The target was a DNA transformation protein from Chelatococcus: MRDADDIAELFAPFRPVGIRRMFGGLGIYAEGKMFALAVDGEVYLKTDAAFAEALGHLGSRPFAYARKDGRVVTLSYWLLPDAAYDEPDMLADLSARALSIAGARP

The starting binder was this nanobody, numbered sequentially along its chain: EVQLVESGGGLVQAGGSLGLSCSASGLTSNTVFSGWYRQAPGKQREFVARIYGDVLTFYADTVKGRFTISRDNAKNTVYLQMNSLKPEDTAVYYCSSKEFGSDRYWGQGTLVTVSS

Predicted structure:
């Protein structure tokens, strides 16, 4: 599981981020908006339908969890592509898109 | 060996349009992104646009709404359509390609001059 220092270092190419503990993981914030989350050592970015489709073509997948009743719930947060972990420009690009989406929530 | 060759540069009047292309050879199938950068005389090279795959695009604020990046995967060619050109867009334009696990590749550049 990534800790807050690891998350701050990961997002440094983008900008300084706020980090808050959540049950099950960490919420990652900029401009007062949660644009990413970290759960079980994986980072997920906030998406809309178009961004999610594009991320899917890059090998991403939605964050999902099982409820007590066995139903699977998917969130509009998609896995950060592996390449972004060692490509600062990509990390910053995808984070900026996620933040824009978080800020434009209807 | 990866080689990137830009073409399409030239002289154009302000308000005009110009299309650049970047042909790639020697690339593997694992391209992470392609992009365009520019360098004006006496300035550092700056980001213009990037494309991941052939659909996910990003632009510098100074060119949003005027420039469009696209990619034809079958031809291994990246394009930059530049509309509503301004004298400030005058620069040598470089294409770039990044493959997973490798250094970034660069072309030799193509000069775009926008006259007032």
């Amino acid at each position: 599981m990534r800790d807050a220092d690891d998350i701050a270092e990961l997002f440094a190419p983008f900008r300084p981020v706020g980090i808050r503990r959540m049950f099950g993981g960490l919420g990652i914030y900029a401009e007062g908006k949660m644009f990413a989350l970290a759960v079980d050592g994986e980072v997920y970015l906030k998406t809309d339908a178009a961004f999610a489709e594009a991320l899917g073509h890059l090998g991403s997948r939605p964050f999902a969890y099982a409820r007590k009743d066995g139903r699977v719930v998917t969130l509009s947060y998609w896995l950060l592509p592996d390449a972004a972990y060692d490509e600062p420009d990509m990390l910053a690009d995808l984070s900026a898109r996620a933040l824009s989406i978080a800020g434009a929530r209807p | 060996e990866v080689q990137l060759v830009e073409s399409g540069g030239g002289l154009v009047q302000a308000g005009g349009s110009l299309g650049l292309s970047c042909s790639a050879s020697g690339l593997t199938s694992n391209t992470v992104f392609s992009g365009w950068y520019r360098q004006a005389p006496g300035k550092q090279r700056e980001f213009v646009a990037r494309i991941y795959g052939d659909v996910l695009t990003f632009y510098a604020d100074t060119v949003k709404g005027r420039f469009t990046i696209s990619r034809d995967n079958a031809k291994n060619t990246v394009y930059l359509q530049m509309n509503s050109l301004k004298p400030e867009d005058t620069a040598v334009y470089y294409c770039s390609s990044k493959e997973f696990g490798s250094d970034r590749y660069w072309g030799q550049g193509t000069l775009v001059t926008v006259s007032s």

All structures and binding outcomes here were computed, and none was measured.

The first candidate, with V to L at position 55 and L to V at position 56, was predicted to be a weaker binder than the starting design. Both swaps sat in the binder's CDR2 loop. L55 added a contact with the target's E53, but the shorter V56 lost the target's F51, which may have mattered more. The starting design stayed in place.

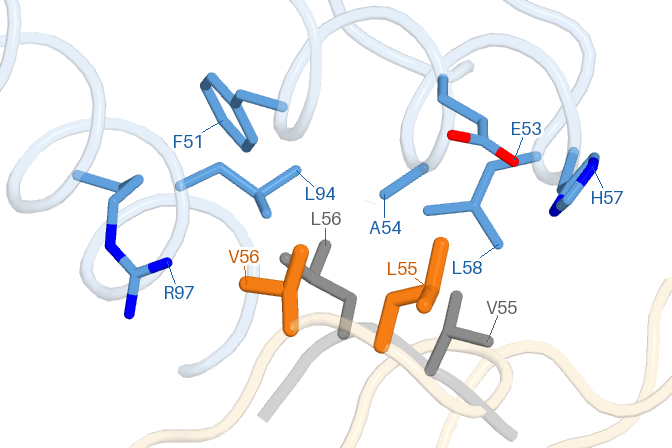
V to L at position 55 and L to V at position 56, old side chains gray and new ones orange, with target residues including F51, E53 and A54 in blue. Dashes in these pictures mark polar contacts in a single prediction; the discussion ignores those that don't recur across predictions.

A candidate with L to I at position 56 and R to K at position 104 was set against the best design so far, and its predicted binding was inferior. Isoleucine branches closer to the backbone than leucine, and it too lost the target's F51. In CDR3, position 104 moved its salt bridge from the target's D89 to E87, so either swap could have been responsible.

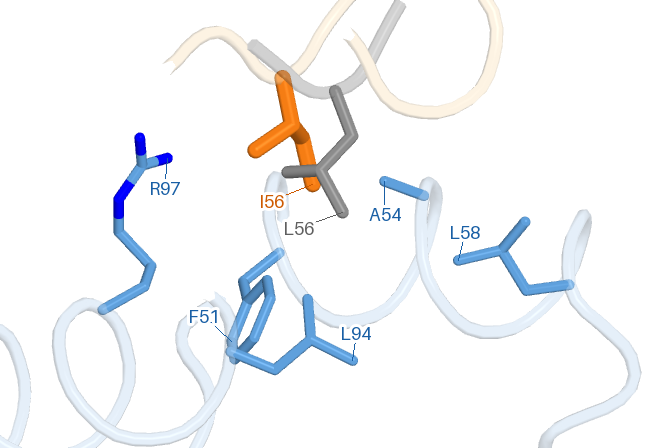
L to I at position 56, near target F51 and A54.

As a result of Y to K at position 52 and G to F at position 53, predicted affinity fell sharply. The binder's Y52 had rested against the target's L58, M90 and D93, hydrogen bonding to D93. Lysine probably replaced that ring poorly, but the candidate could not be placed reliably on the target.

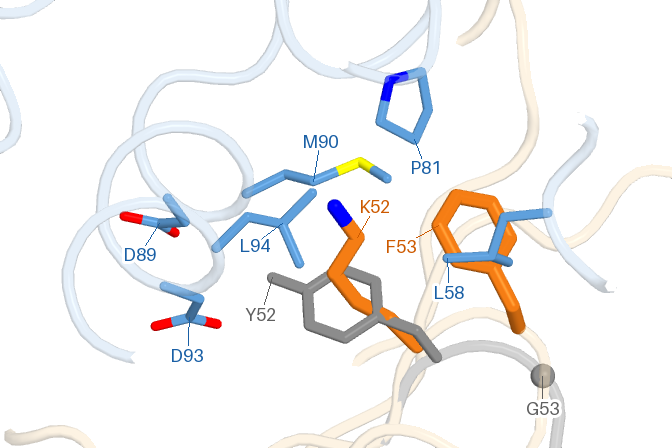
Y to K at position 52 and G to F at position 53, laid onto the earlier pose near target L58, M90 and D93.

Swapping F to N at position 58 and F to V at position 100 left a weaker predicted binder. The binder's F58 had lain against the target's D93, L94 and R97, whereas the small, polar asparagine reached only D93. The neighbouring backbone hydrogen bond to target R97 disappeared too, and in CDR3, V100 lost the target's A83.

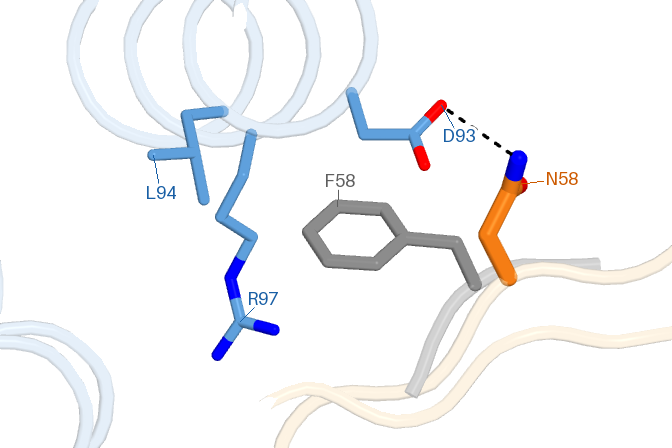
F to N at position 58, near target D93, L94 and R97.

The candidate with T to N at position 57 and F to Y at position 58 was modelled as a weaker binder than the best design so far. Position 57 lost its backbone hydrogen bond to the target's R97. The tyrosine bonded to the backbone of target D93 but gave up L94 and R97, suggesting that a new polar contact did not repay the lost packing.

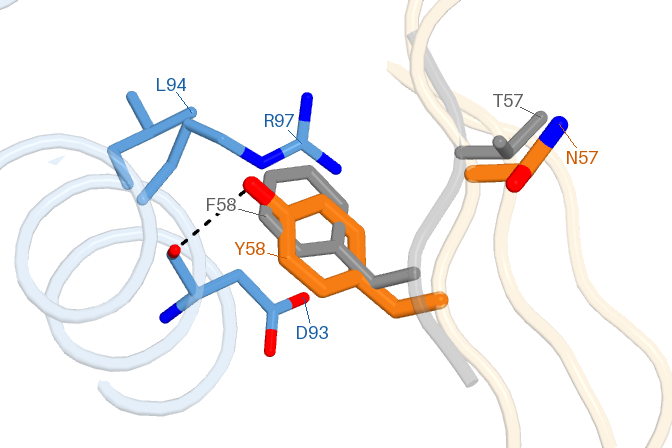
T to N at position 57 and F to Y at position 58, near target D93, L94 and R97.

With R to Y at position 50 and G to D at position 53, computed binding was far inferior to that of the best design so far. In CDR2, R50 had formed salt bridges with the target's D89 and D93. No dependable pose emerged, but removing a positive charge and adding a negative one plausibly suited this acidic surface badly.

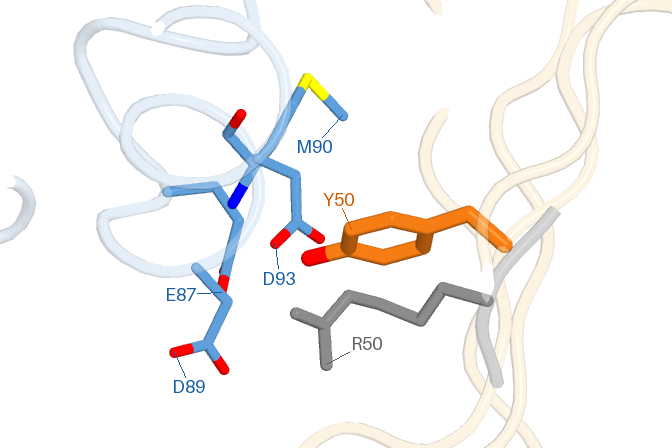
R to Y at position 50, near target D89 and D93.

After Y to F at position 52 and T to I at position 57, predicted affinity dropped steeply. Phenylalanine kept the tyrosine's packing but had no hydroxyl to bond with the target's D93. I57 only grazed the target's R97, losing the backbone hydrogen bond. Elsewhere, the binder's F58 lost target L94, while its F33 gained target M90.

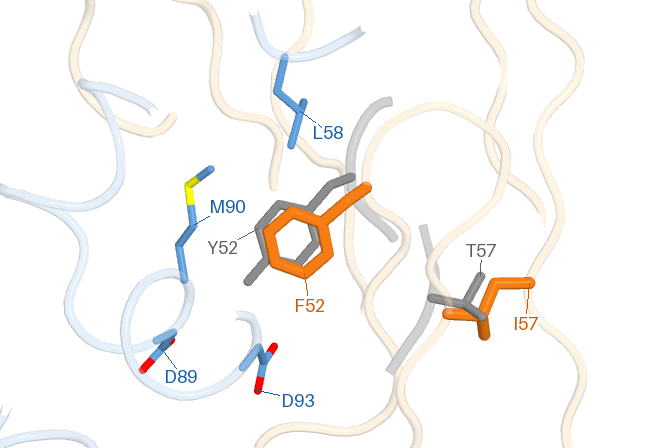
Y to F at position 52 and T to I at position 57, near target L58, M90 and D93.

With L to F at position 56 and F to M at position 100 swapped in, the binder ended up weaker in the prediction. The larger F56 kept the target's F51 and A54 and added A50 and R97, while M100 traded the target's A83 for L58. But the pose shifted, costing the backbone bond to target R97 and the packing on L94. Extra bulk may have displaced useful contacts.

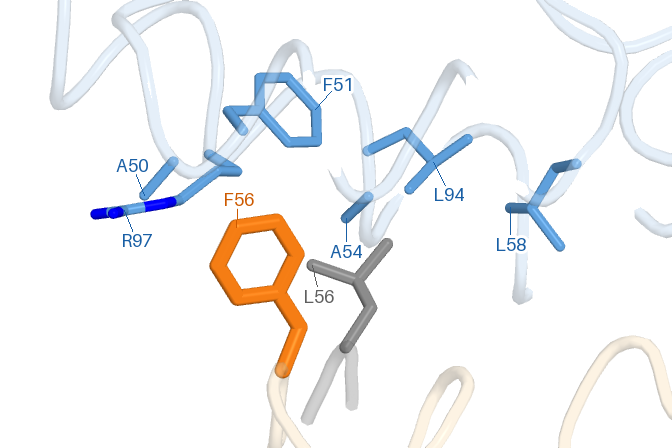
L to F at position 56, near target A50, F51, A54 and R97.

The candidate with Y to Q at position 52 and F to R at position 58 was expected to bind far more weakly than the best design so far. Both rings had covered the target helix around D93. Flexible, polar replacements probably covered it less well, though the modelled arrangement was too uncertain to tell.

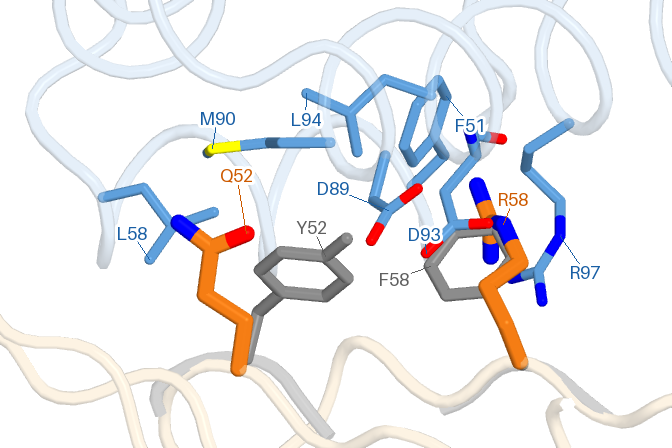
Y to Q at position 52 and F to R at position 58, laid onto the earlier pose near target M90, D93 and R97.

Set against the best design so far, Y to R at position 52 with L to Q at position 56 gave much poorer predicted binding. The original side chains had touched hydrophobic target residues, including F51, L58 and M90. Lost hydrophobic packing was a likely cause, but there was no trustworthy pose to confirm it.

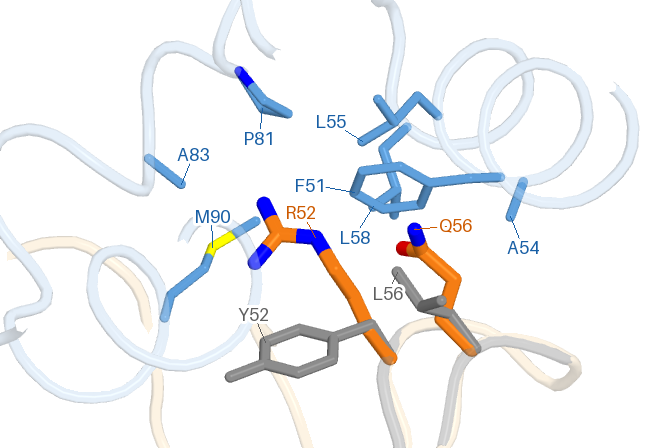
Y to R at position 52 and L to Q at position 56, laid onto the earlier pose near target F51, L58 and M90.

As a result of D to P at position 54 and F to L at position 100, predicted affinity increased. In CDR2, the aspartate had made no lasting contact, whereas proline rested on the target's H57. Proline may also have stiffened the loop, and it removed a negative charge near an acidic target. L100 kept the contact with target A83. Neither swap was tested alone, and both were carried forward in the new best design so far.

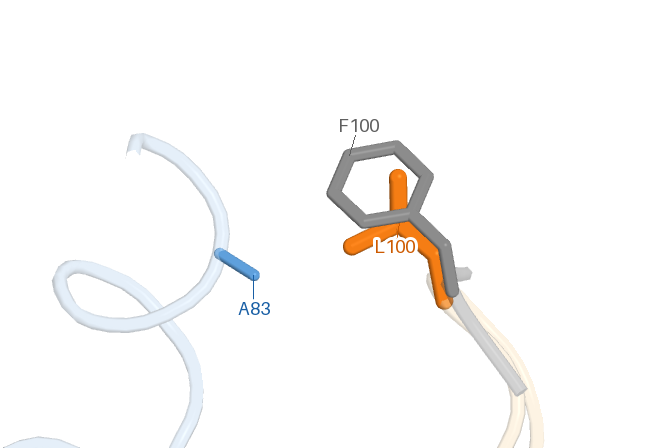
F to L at position 100, near target A83.

Swapping R to H at position 50 and F to V at position 58 into that design left a far weaker predicted binder. Histidine hydrogen bonded to the target's D93 but made neither of arginine's salt bridges, and valine fell short of the target's L94 and R97. The binder's Y52 also lost target L58, and new packing elsewhere apparently did not compensate.

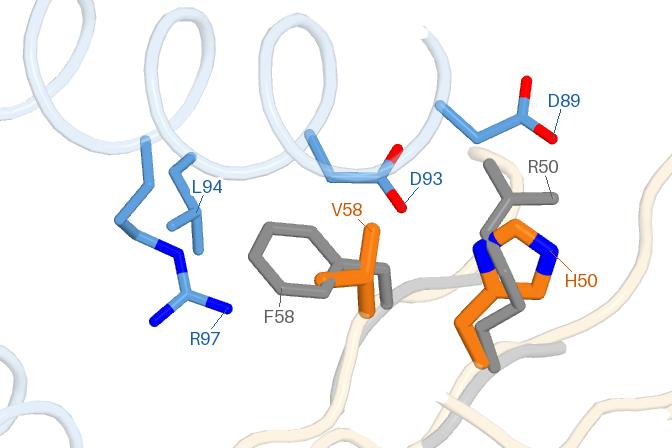
R to H at position 50 and F to V at position 58, near target D89, D93, L94 and R97.

The candidate with Y to F at position 52 and K to R at position 98 was predicted to be a much weaker binder than the best design so far. In CDR3, R98 preserved lysine's packing and salt bridge with the target's E87, and F52 preserved the ring's packing. The visible loss was the hydrogen bond to target D93, which pointed to the tyrosine hydroxyl without excluding a cost at position 98.

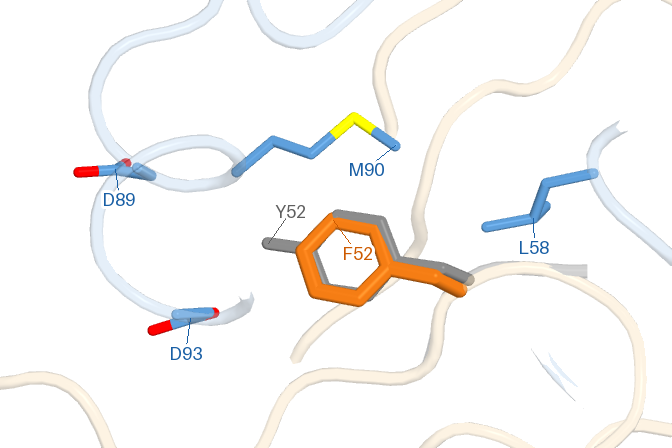
Y to F at position 52, near target L58, M90 and D93.

A candidate with R to Y at position 50 and R to E at position 104 was compared with the best design so far, and its computed binding was greatly inferior. Both arginines had paired with the target's D89. Their replacements could not be located with confidence, but glutamate might well have been repelled there.

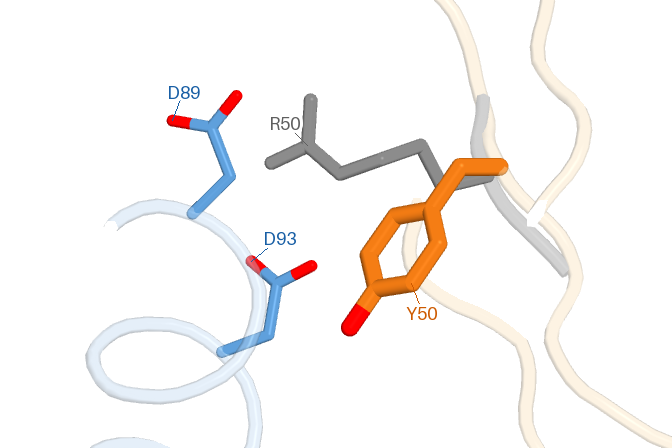
R to Y at position 50, laid onto the earlier pose near target D89 and D93.

Following Y to F at position 52 and G to Y at position 53, expected affinity decreased sharply. The hydroxyl that bonded to the target's D93 was again missing, and a large ring replaced a glycine that had just brushed the target's L58. Crowding or loop strain was possible, though the pose remained unresolved.

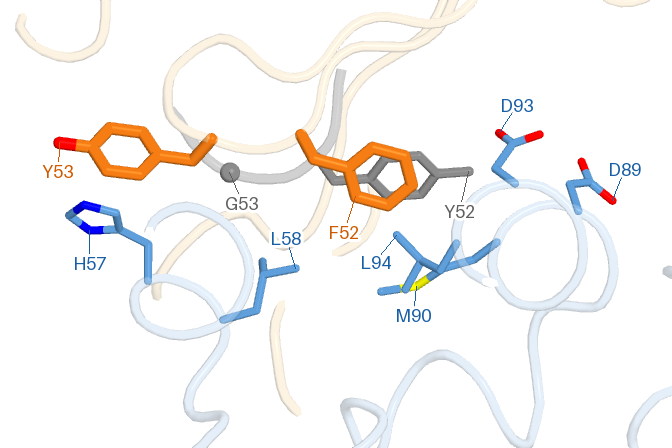
Y to F at position 52 and G to Y at position 53, near target H57, L58 and D93.

With R to N at position 50 and G to R at position 53 swapped in, the modelled binder ended up far weaker. Like histidine, asparagine offered the target's D93 a hydrogen bond in place of the salt bridges, again suggesting that charge mattered. R53 reached the target's H57 and other contacts formed, but the binder's V55 and F58 lost target A54 and L94, respectively.

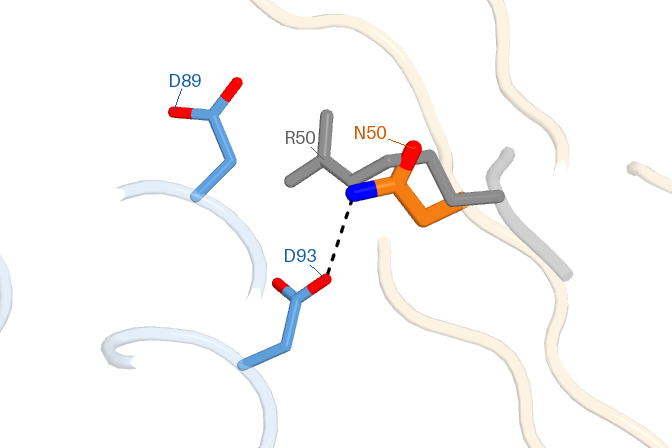
R to N at position 50, near target D89 and D93.

The candidate with R to P at position 50 and F to L at position 58 was predicted to bind far more weakly than the best design so far. It removed the charge facing the target's D89 and D93 and the ring against L94 and R97. Proline may also have distorted the strand leading into CDR2, but no reliable structure of the complex was obtained.

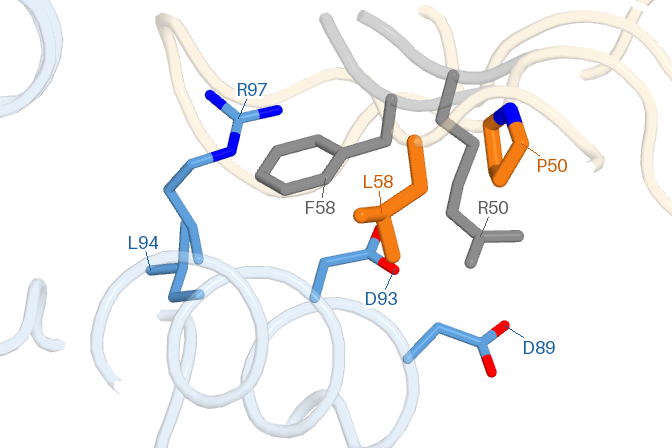
R to P at position 50 and F to L at position 58, laid onto the earlier pose near target D89, D93, L94 and R97.

Set against the best design so far, S to L at position 34 with R to Q at position 104 gave superior predicted binding. Position 34, in CDR1, had no stable target contact before or after, and Q104 gave up the salt bridge to target D89, so their own contacts did not explain the gain. The binder's V32 and L100 both picked up the target's E87, hinting at an indirect effect. Both swaps were kept.

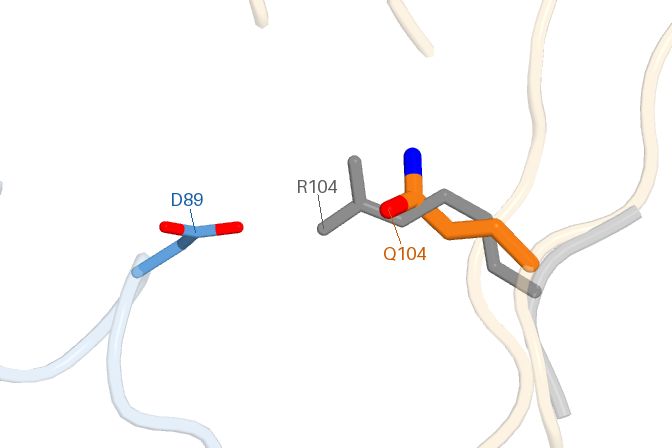
R to Q at position 104, near target D89.

That candidate was the best overall, and was predicted to bind far better than the starting design. It carried S to L at position 34, D to P at position 54, F to L at position 100 and R to Q at position 104.

Its sequence was: EVQLVESGGGLVQAGGSLGLSCSASGLTSNTVFLGWYRQAPGKQREFVARIYGPVLTFYADTVKGRFTISRDNAKNTVYLQMNSLKPEDTAVYYCSSKELGSDQYWGQGTLVTVSS

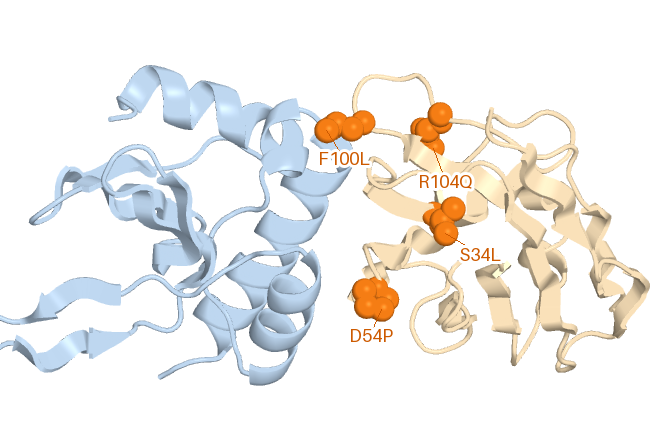
The whole final complex, with the target pale blue, the binder pale orange and the side chains that differ from the start as orange spheres.

So what did this target want from a binder? Swaps always came in pairs, so lessons about single positions were inferences. The predictions favored an interface carried by CDR2, with arginine at position 50 to pair with the target's D89 and D93, and tyrosine at 52 to cover the target's L58 and M90 while bonding to D93. They favored leucine at 56 against target F51 and A54, threonine at 57 with its backbone bonded to target R97, and phenylalanine at 58 across target D93, L94 and R97.

Around that core, the favored design placed modest nonpolar side chains, V32, P54, V55 and L100, against the target, and kept K98 paired with target E87. It combined leucine at 34 with glutamine at 104, where a salt bridge appeared dispensable. The predictions argued against removing the charge at 50 or the hydroxyl at 52, and against reshaping the side chains at 56 and 58. Glycine at 53 was also the safer choice, although it was only ever replaced alongside the binder's R50 or Y52.